The target was the bacterial polar-differentiation response regulator DivK.

Target sequence: MAMPARILLVEHNPYNLELLSTLLEKEGYLTLGVTTLEAFDQALANAPIIHLALVDIDGFDRGIWLRCEALHARGIPLLVIAPGTSLAGRGESYRYGARGVLIKPLVTREVVTAIASLLEGSA

Starting minibinder: QKYYRKPVPIKYDGEELLVLGDDDDDGDDDDEAIAESLAALVKNKPQFYKLYLRVVRRYRRRRRR

Backbone model:
């Protein structure tokens, strides 16, 4: 019986965070949610093993990319959520190590499929 | 003083869409926010175009009142 993967959720809107956490926990994942860059840093420093990070870049300043680099340096797969009008956000996501980019609004099945695919690729 | 819009899940054609909330609460209509989000979606996923038109038509009718 496989141990559940732990997903770091980075989302500045606490209502969005709750919805995403509920969605992923229903799929059998453990979640760790943060709404600030400070909490993001604390999670990287102190949390149990993180197998994938789902990062919504909306609502954060450019410091979000430093944290994305930290994920990449640790070998943690990064999936970025970006607004639909942000071509620059897609380019910067891959520059900072994103393994995929989901464009808002989200399609639930695509989110779940992307996470499963990245976790399978890491095994 | 800062307010967050709640996300809106939408079931359409066997799928579930999640219109994530932004932090703009200065009087924007939920239908307007949803329409803007769907406009971005349909650029890459045309199967949702009828949903987009339905929301836009509802928003336009409300503005005309």
């Amino acid at each position: 019986m496989a141990m559940p993967a732990r997903i770091l959720l980075v989302e500045h809107n606490p209502y969005n965070l709750e919805l995403l956490s509920t969605l992923l926990e229903k799929e059998g994942y453990l979640t760790l949610g943060v709404t600030t860059l400070e909490a993001f840093d604390q999670a990287l420093a102190n949390a149990p093993i993180i197998h994938l990070a789902l990062v919504d870049i909306d609502g954060f300043d450019r410091g979000i990319w430093l944290r994305c680099e930290a994920l990449h340096a640790r070998g943690i797969p990064l999936l970025v959520i970006a607004p639909g009008t942000s071509l620059a956000g897609r380019g910067e996501s891959y520059r900072y190590g994103a393994r995929g980019v989901l464009i808002k609004p989200l399609v639930t099945r695509e989110v779940v499929t992307a996470i499963a695919s990245l976790l399978e690729g890491s095994a | 003083q800062k307010y967050y819009r709640k996300p809106v899940p939408i079931k359409y054609d066997g799928e579930e869409l999640l219109v994530l909330g932004d932090d703009d609460d200065d009087g924007d209509d939920d239908d307007e926010a949803i329409a803007e989000s769907l406009a971005a979606l349909v650029k890459n996923k045309p199967q949702f175009y009828k949903l987009y038109l339905r929301v836009v038509r509802r928003y336009r009718r409300r503005r005309r009142r």

All structures and binding outcomes described here were estimated by computation, and none was measured.

The first variant carried A40L, in the binder's first helix, and was predicted to leave binding about the same. Alanine had rested against the target's G84, and leucine reached T85 as well. The longer side chain evidently fitted beside this loop but added little, and the starting design remained the reference.

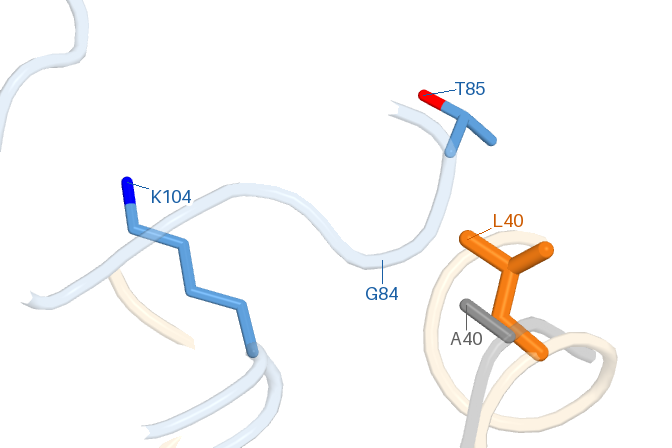
A40L beside the target's G84, T85 and K104, with the old side chain gray, the new one orange and target residues blue. Dashes in these pictures mark polar contacts in a single prediction; only those that persist from model to model count as bonds in the text.

S37I, in the same helix, was predicted to impair binding. Serine and isoleucine both lay against the target's P105, so the added hydrophobic bulk found no new partner. The contacts did not explain the decline.

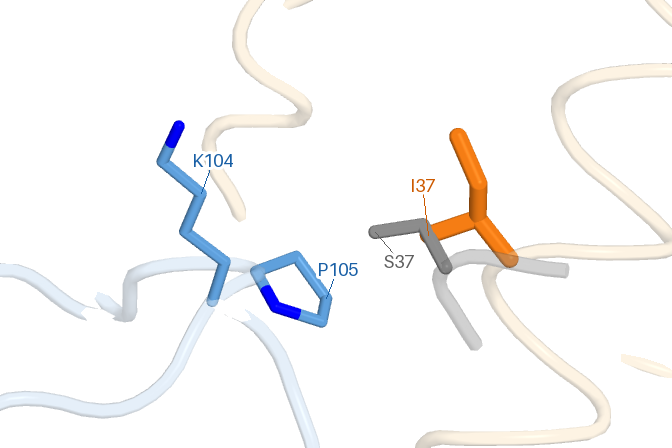
S37I with the target's K104 and P105.

G21A, in the loop after the binder's second strand, was also inferior by the score. The glycine backbone had hydrogen-bonded to the target's N13 and N16, whereas alanine kept only the bond to N16. The binder's L18 lost contact with the target's L106, and the binder's D22 came close to the target's D58. A small rearrangement that brought these negative charges together may have been part of the cost.

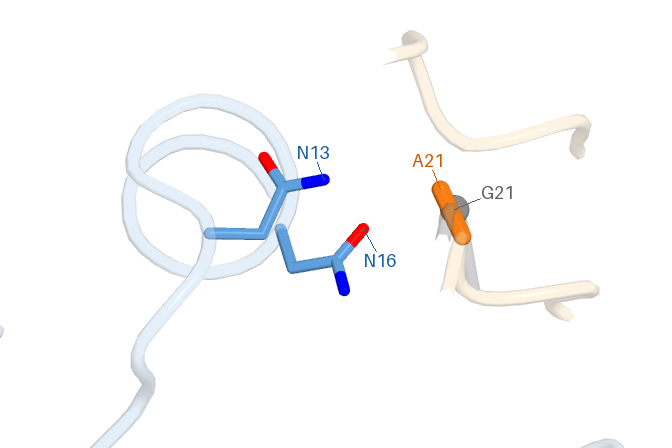
G21A with the target's N13 and N16.

Combining G21P, D23V, S37N and V55A impaired predicted binding. Proline, like alanine, kept the backbone bond to the target's N16 but not to N13. V23 settled against the target's H12, N13 and G59, N37 stayed on its P105, and position 55 remained out of contact. In the binder's second strand, E16 lost a backbone hydrogen bond to the target's T108, and L17 moved from the target's V107 to P105. No single mutation could be blamed.

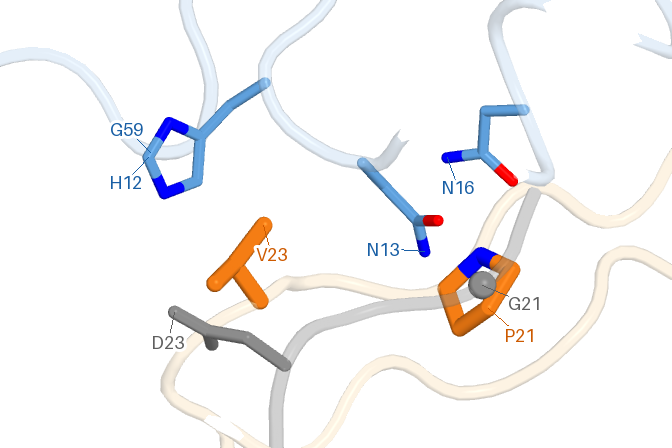
D23V and G21P with the target's H12, N13, N16 and G59.

N44R, in the first helix, was predicted to improve binding. Asparagine had made no lasting contact, but arginine lay against the target's I103 and hydrogen-bonded to the backbone of I103 and P105. Its length and hydrogen-donating guanidinium group probably suited it to reaching exposed carbonyl oxygens. Although the binder's A40 drew away from the target's G84, this variant became the reference.

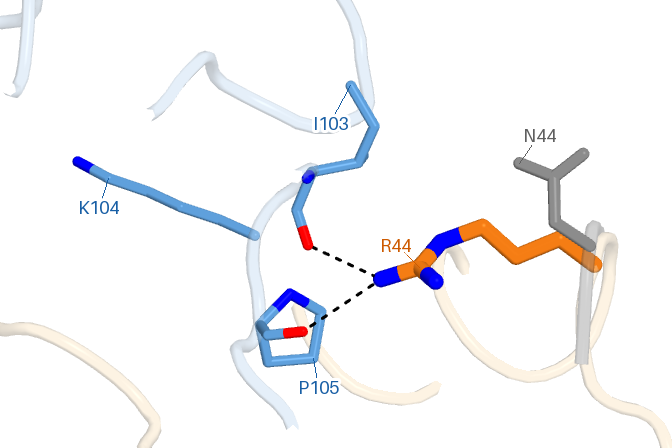
N44R with the target's I103, K104 and P105.

With E16D, L18V, L20M and R44Y together, predicted binding was severely impaired, and the binder could not be placed reliably on the target. All had been contact positions. In the reference, E16 hydrogen-bonded to the target's T108, L18 paired its backbone with the target's L106 and touched L19, and L20 nestled against the target's N16, K104 and L106. Tyrosine also replaced the newly useful arginine, and the effects could not be separated.

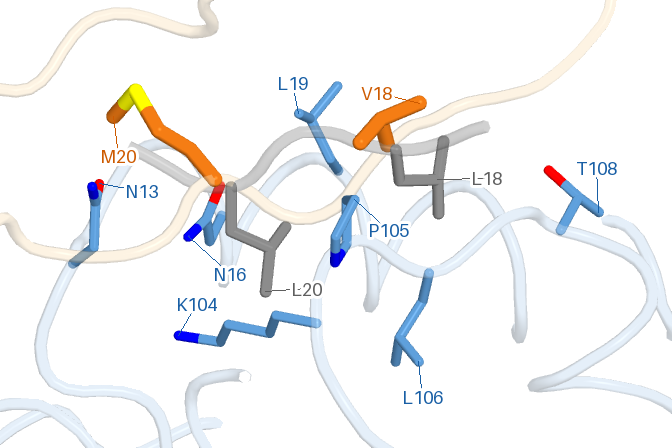
L20M and L18V with the target's N16, L19, K104, L106 and T108.

L20S on its own was far inferior by the score, again leaving the binding arrangement uncertain. The binder's leucine had occupied the space among the target's N16, K104 and L106. A small polar serine presumably could neither fill that space nor cover the nonpolar surfaces of the target's leucine and lysine stem.

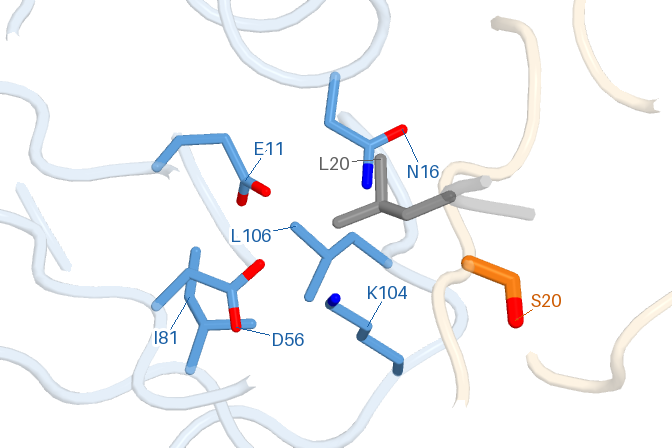
L20S with surrounding target residues, including N16, K104 and L106.

L20V was likewise predicted to impair binding greatly. Valine still met the target's N16 and K104 but fell short of L106. The binder's P7 also lost contact with the target's N16, and its E16 lost a hydrogen bond to the target's T108. Hydrophobicity alone appeared insufficient here, and the site seemed to need the reach and shape of leucine.

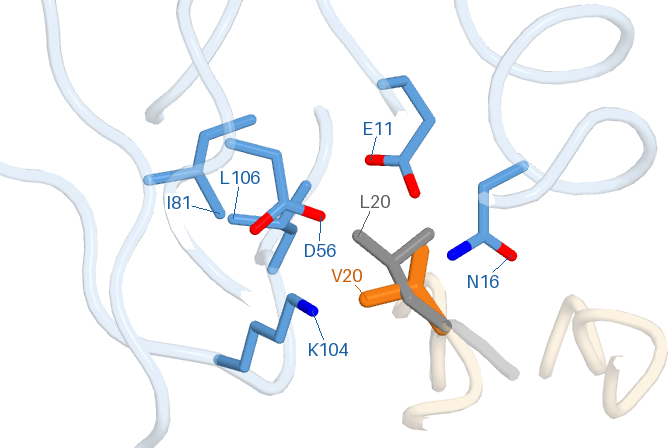
L20V with surrounding target residues, including N16, K104 and L106.

The combination of Y4L, L18A and G21Q was far inferior by the score and gave no dependable model of the complex. The binder's Y4 had spread along the target's H12, N13, P14 and Y15, while its L18 had covered the target's L19 and L106. Shrinking both plausibly removed much of the packing, though glutamine at position 21 may have contributed too.

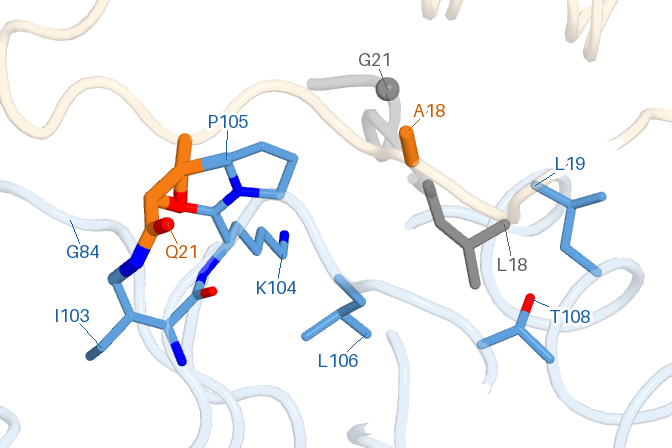
L18A and G21Q with target residues including L19, K104, P105 and L106.

A variant carrying L17I, G21P, D22N and A40L was predicted to improve binding. The contact made by position 17 moved from the target's V107 to P105, P21 kept the backbone bond to the target's N16, and L40 covered the target's G84 and T85. D22 had formed a backbone hydrogen bond to the target's N13. N22 instead lay against the target's D58 and P83 and hydrogen-bonded to K104. The binder's D23 gained a backbone bond to the target's D58, despite their like charges.

A neutral amide plausibly sat more comfortably beside an aspartate than a carboxylate could, but D22N was never tested alone. All four mutations passed into the new reference, which showed that losing position 21's bond to the target's N13 could be tolerated.

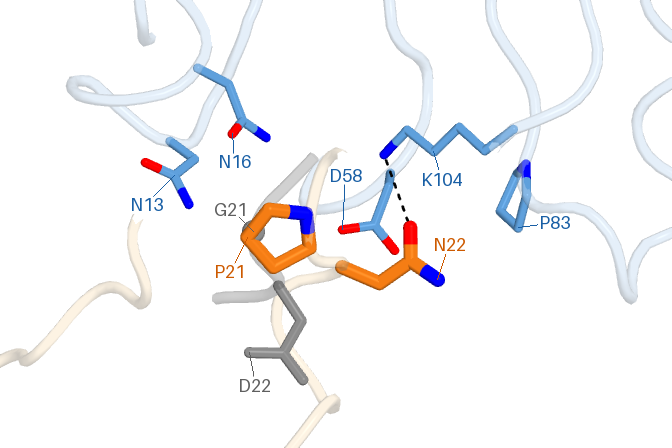
G21P and D22N with the target's N13, N16, D58, P83 and K104.

K2Y, R5A, L20W and L40M together brought a large decline in predicted binding. Position 2 lost a marginal contact with the target's H12, A5 preserved the backbone bond to the target's N13, and M40 matched the contacts of leucine. W20 still touched the target's N16, K104 and L106, and even hydrogen-bonded to N16. Around it, however, the binder's L18 came away from the target's L106, and its E16 and P21 lost hydrogen bonds to the target's T108 and N16, respectively. The bulky indole may have displaced its neighbors, although the other mutations could have shared the blame.

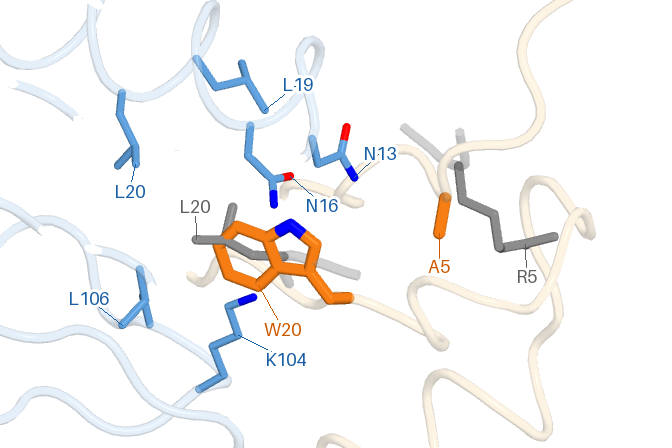
L20W and R5A with the target's N13, N16, L19, L20, K104 and L106.

P7W, in the loop before the binder's first strand, was inferior by the score. Proline had rested on the target's Y15, N16 and L19. Tryptophan stayed with N16 but otherwise turned to the target's E11, L20, K104 and L106, partly overlapping the site used by the binder's own L20. Meanwhile the binder's Y4 and L18 lost contact with the target's Y15 and L19, respectively. The new contacts apparently did not repay the disruption of existing ones.

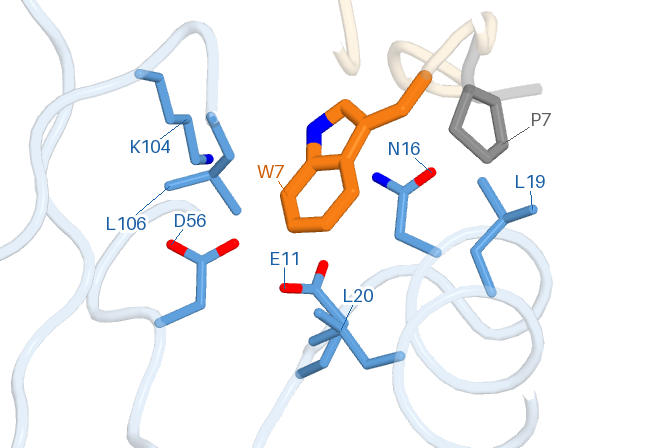
P7W with target residues including E11, N16, L19, L20, K104 and L106.

The set K2D, P7L and L41H was predicted to impair binding severely, with no convincing placement of the binder. It reversed a peripheral charge, removed the proline ring from the target's Y15, N16 and L19, and put a polar imidazole where leucine had met the target's P105. Either packing change could have been costly, but their shares were unknown.

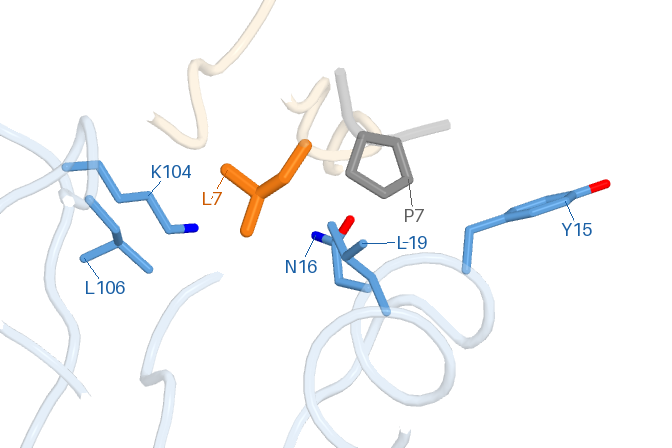
P7L with the target's Y15, N16, L19, K104 and L106.

Y3P, V8I and V55A together were superior by the score and were adopted into the reference. They lay in the binder's N-terminal loop, first strand and second helix, respectively. None touched the target consistently before or after, so the contacts offered no explanation. An effect on the binder's own conformation was possible, since proline restricts a loop and the other mutations could alter internal packing.

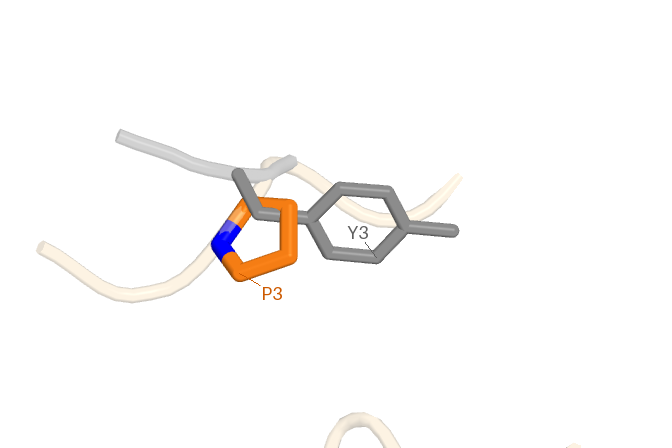
Y3P, with no target residue near enough to be drawn.

Introducing E16V, I17L, N22T and K45L greatly impaired predicted binding. V16 preserved the backbone pairing with the target's T108 but had no polar side chain to bond with it, and L17 returned from the target's P105 to V107. T22 still touched the target's D58 but lost P83 and the hydrogen bond to K104. L45 only grazed the target's V107 and E110, where lysine had packed and formed a salt bridge. The binder's R44 picked up a salt bridge to the target's E110, but this apparently could not offset the combined losses.

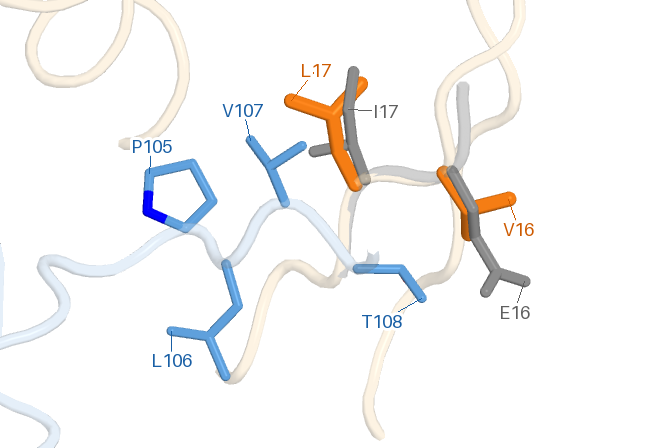
E16V and I17L with the target's P105, L106, V107 and T108.

R5K, E15R, N22Q and L41I made a variant that was far inferior by the score. K5 retained the backbone bond to the target's N13, and I41 stayed on the target's P105. E15R, however, abolished the salt bridge to the target's R109, replacing a complementary charge with a like one. Q22, a methylene longer than asparagine, only brushed its surroundings and no longer hydrogen-bonded to the target's K104. These two losses were the likeliest causes, though neither was isolated.

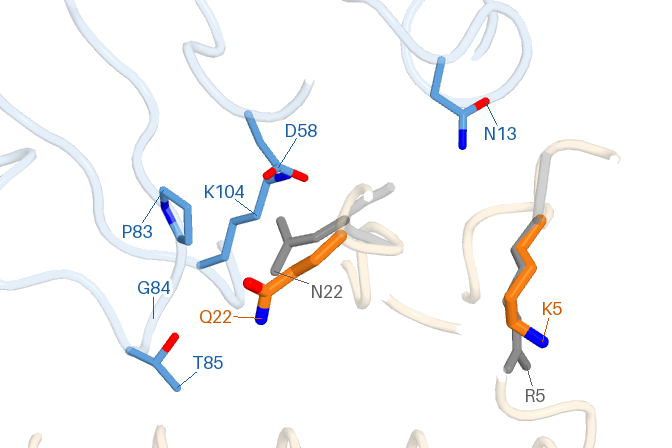
N22Q and R5K with the target's N13, D58, P83, G84, T85 and K104.

Predicted binding also fell steeply with E15G, I17F, L18E and L41S, and the modelled arrangement was unreliable. Glycine removed the partner of the target's R109, while phenylalanine and serine changed side chains that had rested on the target's P105. L18E put a charge where leucine had met the target's L19 and L106. Burying a carboxylate there would probably be costly, but its effect was entangled with the rest.

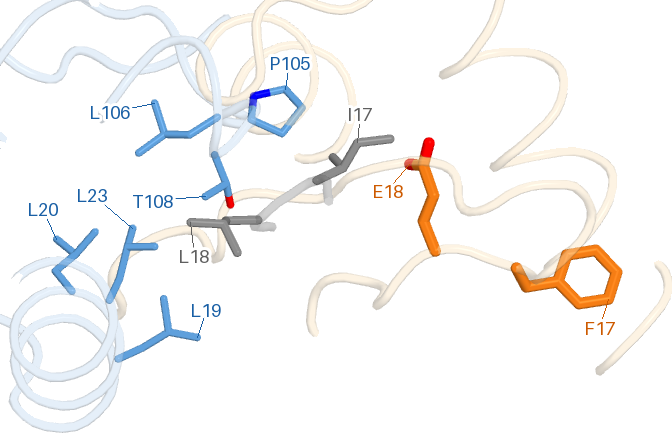
L18E and I17F, laid onto the earlier design's pose, with target residues including L19, L23, P105 and L106.

P7I, L20N, N22R and D23Y were predicted to impair binding by a wide margin. I7 lay against the target's N16, L19 and L20 but left Y15, as did the binder's Y4. N20 touched only the target's K104. R22 and Y23 made no lasting contact, forfeiting hydrogen bonds to the target's K104, H12 and D58. The binder's R5 gained a salt bridge to the target's D58, but much of the loop from position 20 to 23 had lost its hold, which probably outweighed that gain.

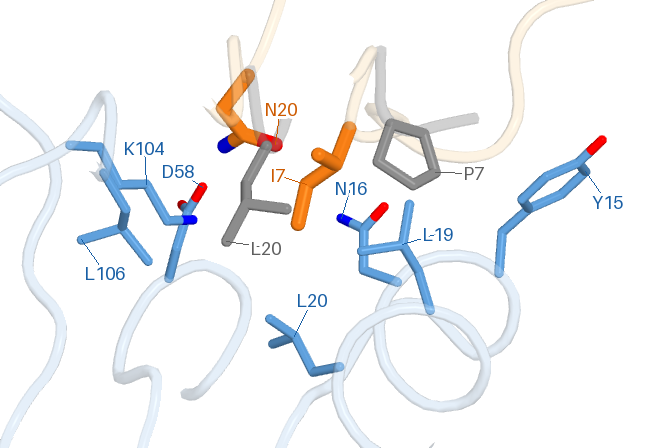
P7I and L20N with the target's Y15, N16, L19, L20, D58, K104 and L106.

The best design overall carried Y3P, V8I, L17I, G21P, D22N, A40L, N44R and V55A. It was far superior to the starting design by the score, and its interface was predicted with confidence.

Final sequence: QKPYRKPIPIKYDGEEILVLPNDDDDGDDDDEAIAESLALLVKRKPQFYKLYLRAVRRYRRRRRR

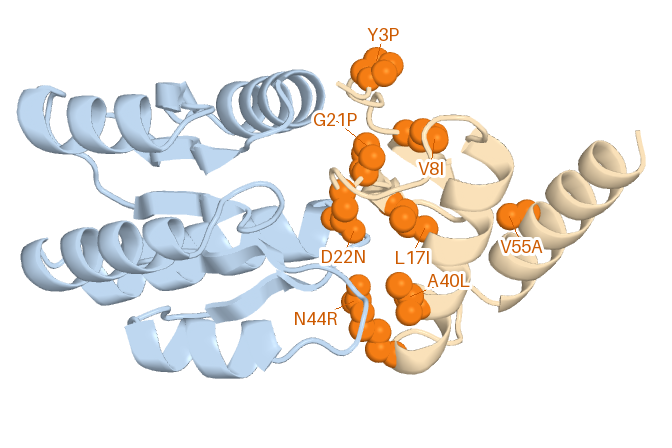
The final complex, with the target pale blue, the binder pale orange and side chains that differ from the start as orange spheres.

The predictions favored a binder that paired a strand with the target's L106 and T108, through the backbones of L18 and E16, and followed it with leucine at position 20 against the target's N16, K104 and L106. Serine or valine there was enough for a large predicted loss. A compact proline at position 7 was preferred to tryptophan, and serine at 37 to isoleucine. At position 44, the predictions favored a long arginine able to reach the backbone of the target's I103 and P105.

Other preferences rested on combined mutations and were less certain. The best model placed the binder's Y4 along the target's H12 to Y15, its L18 on the target's L19 and L106, and its I17 and L41 on the target's P105. It had a short neutral amide at position 22 between the target's D58 and K104, and hydrogen-bonding residues at 16 and 23. An acid at 15 faced the target's R109, and a base at 45 faced the target's E110. The predictions argued against shortening the central leucines, removing these polar partners, or adding bulk that won new contacts at the expense of established ones.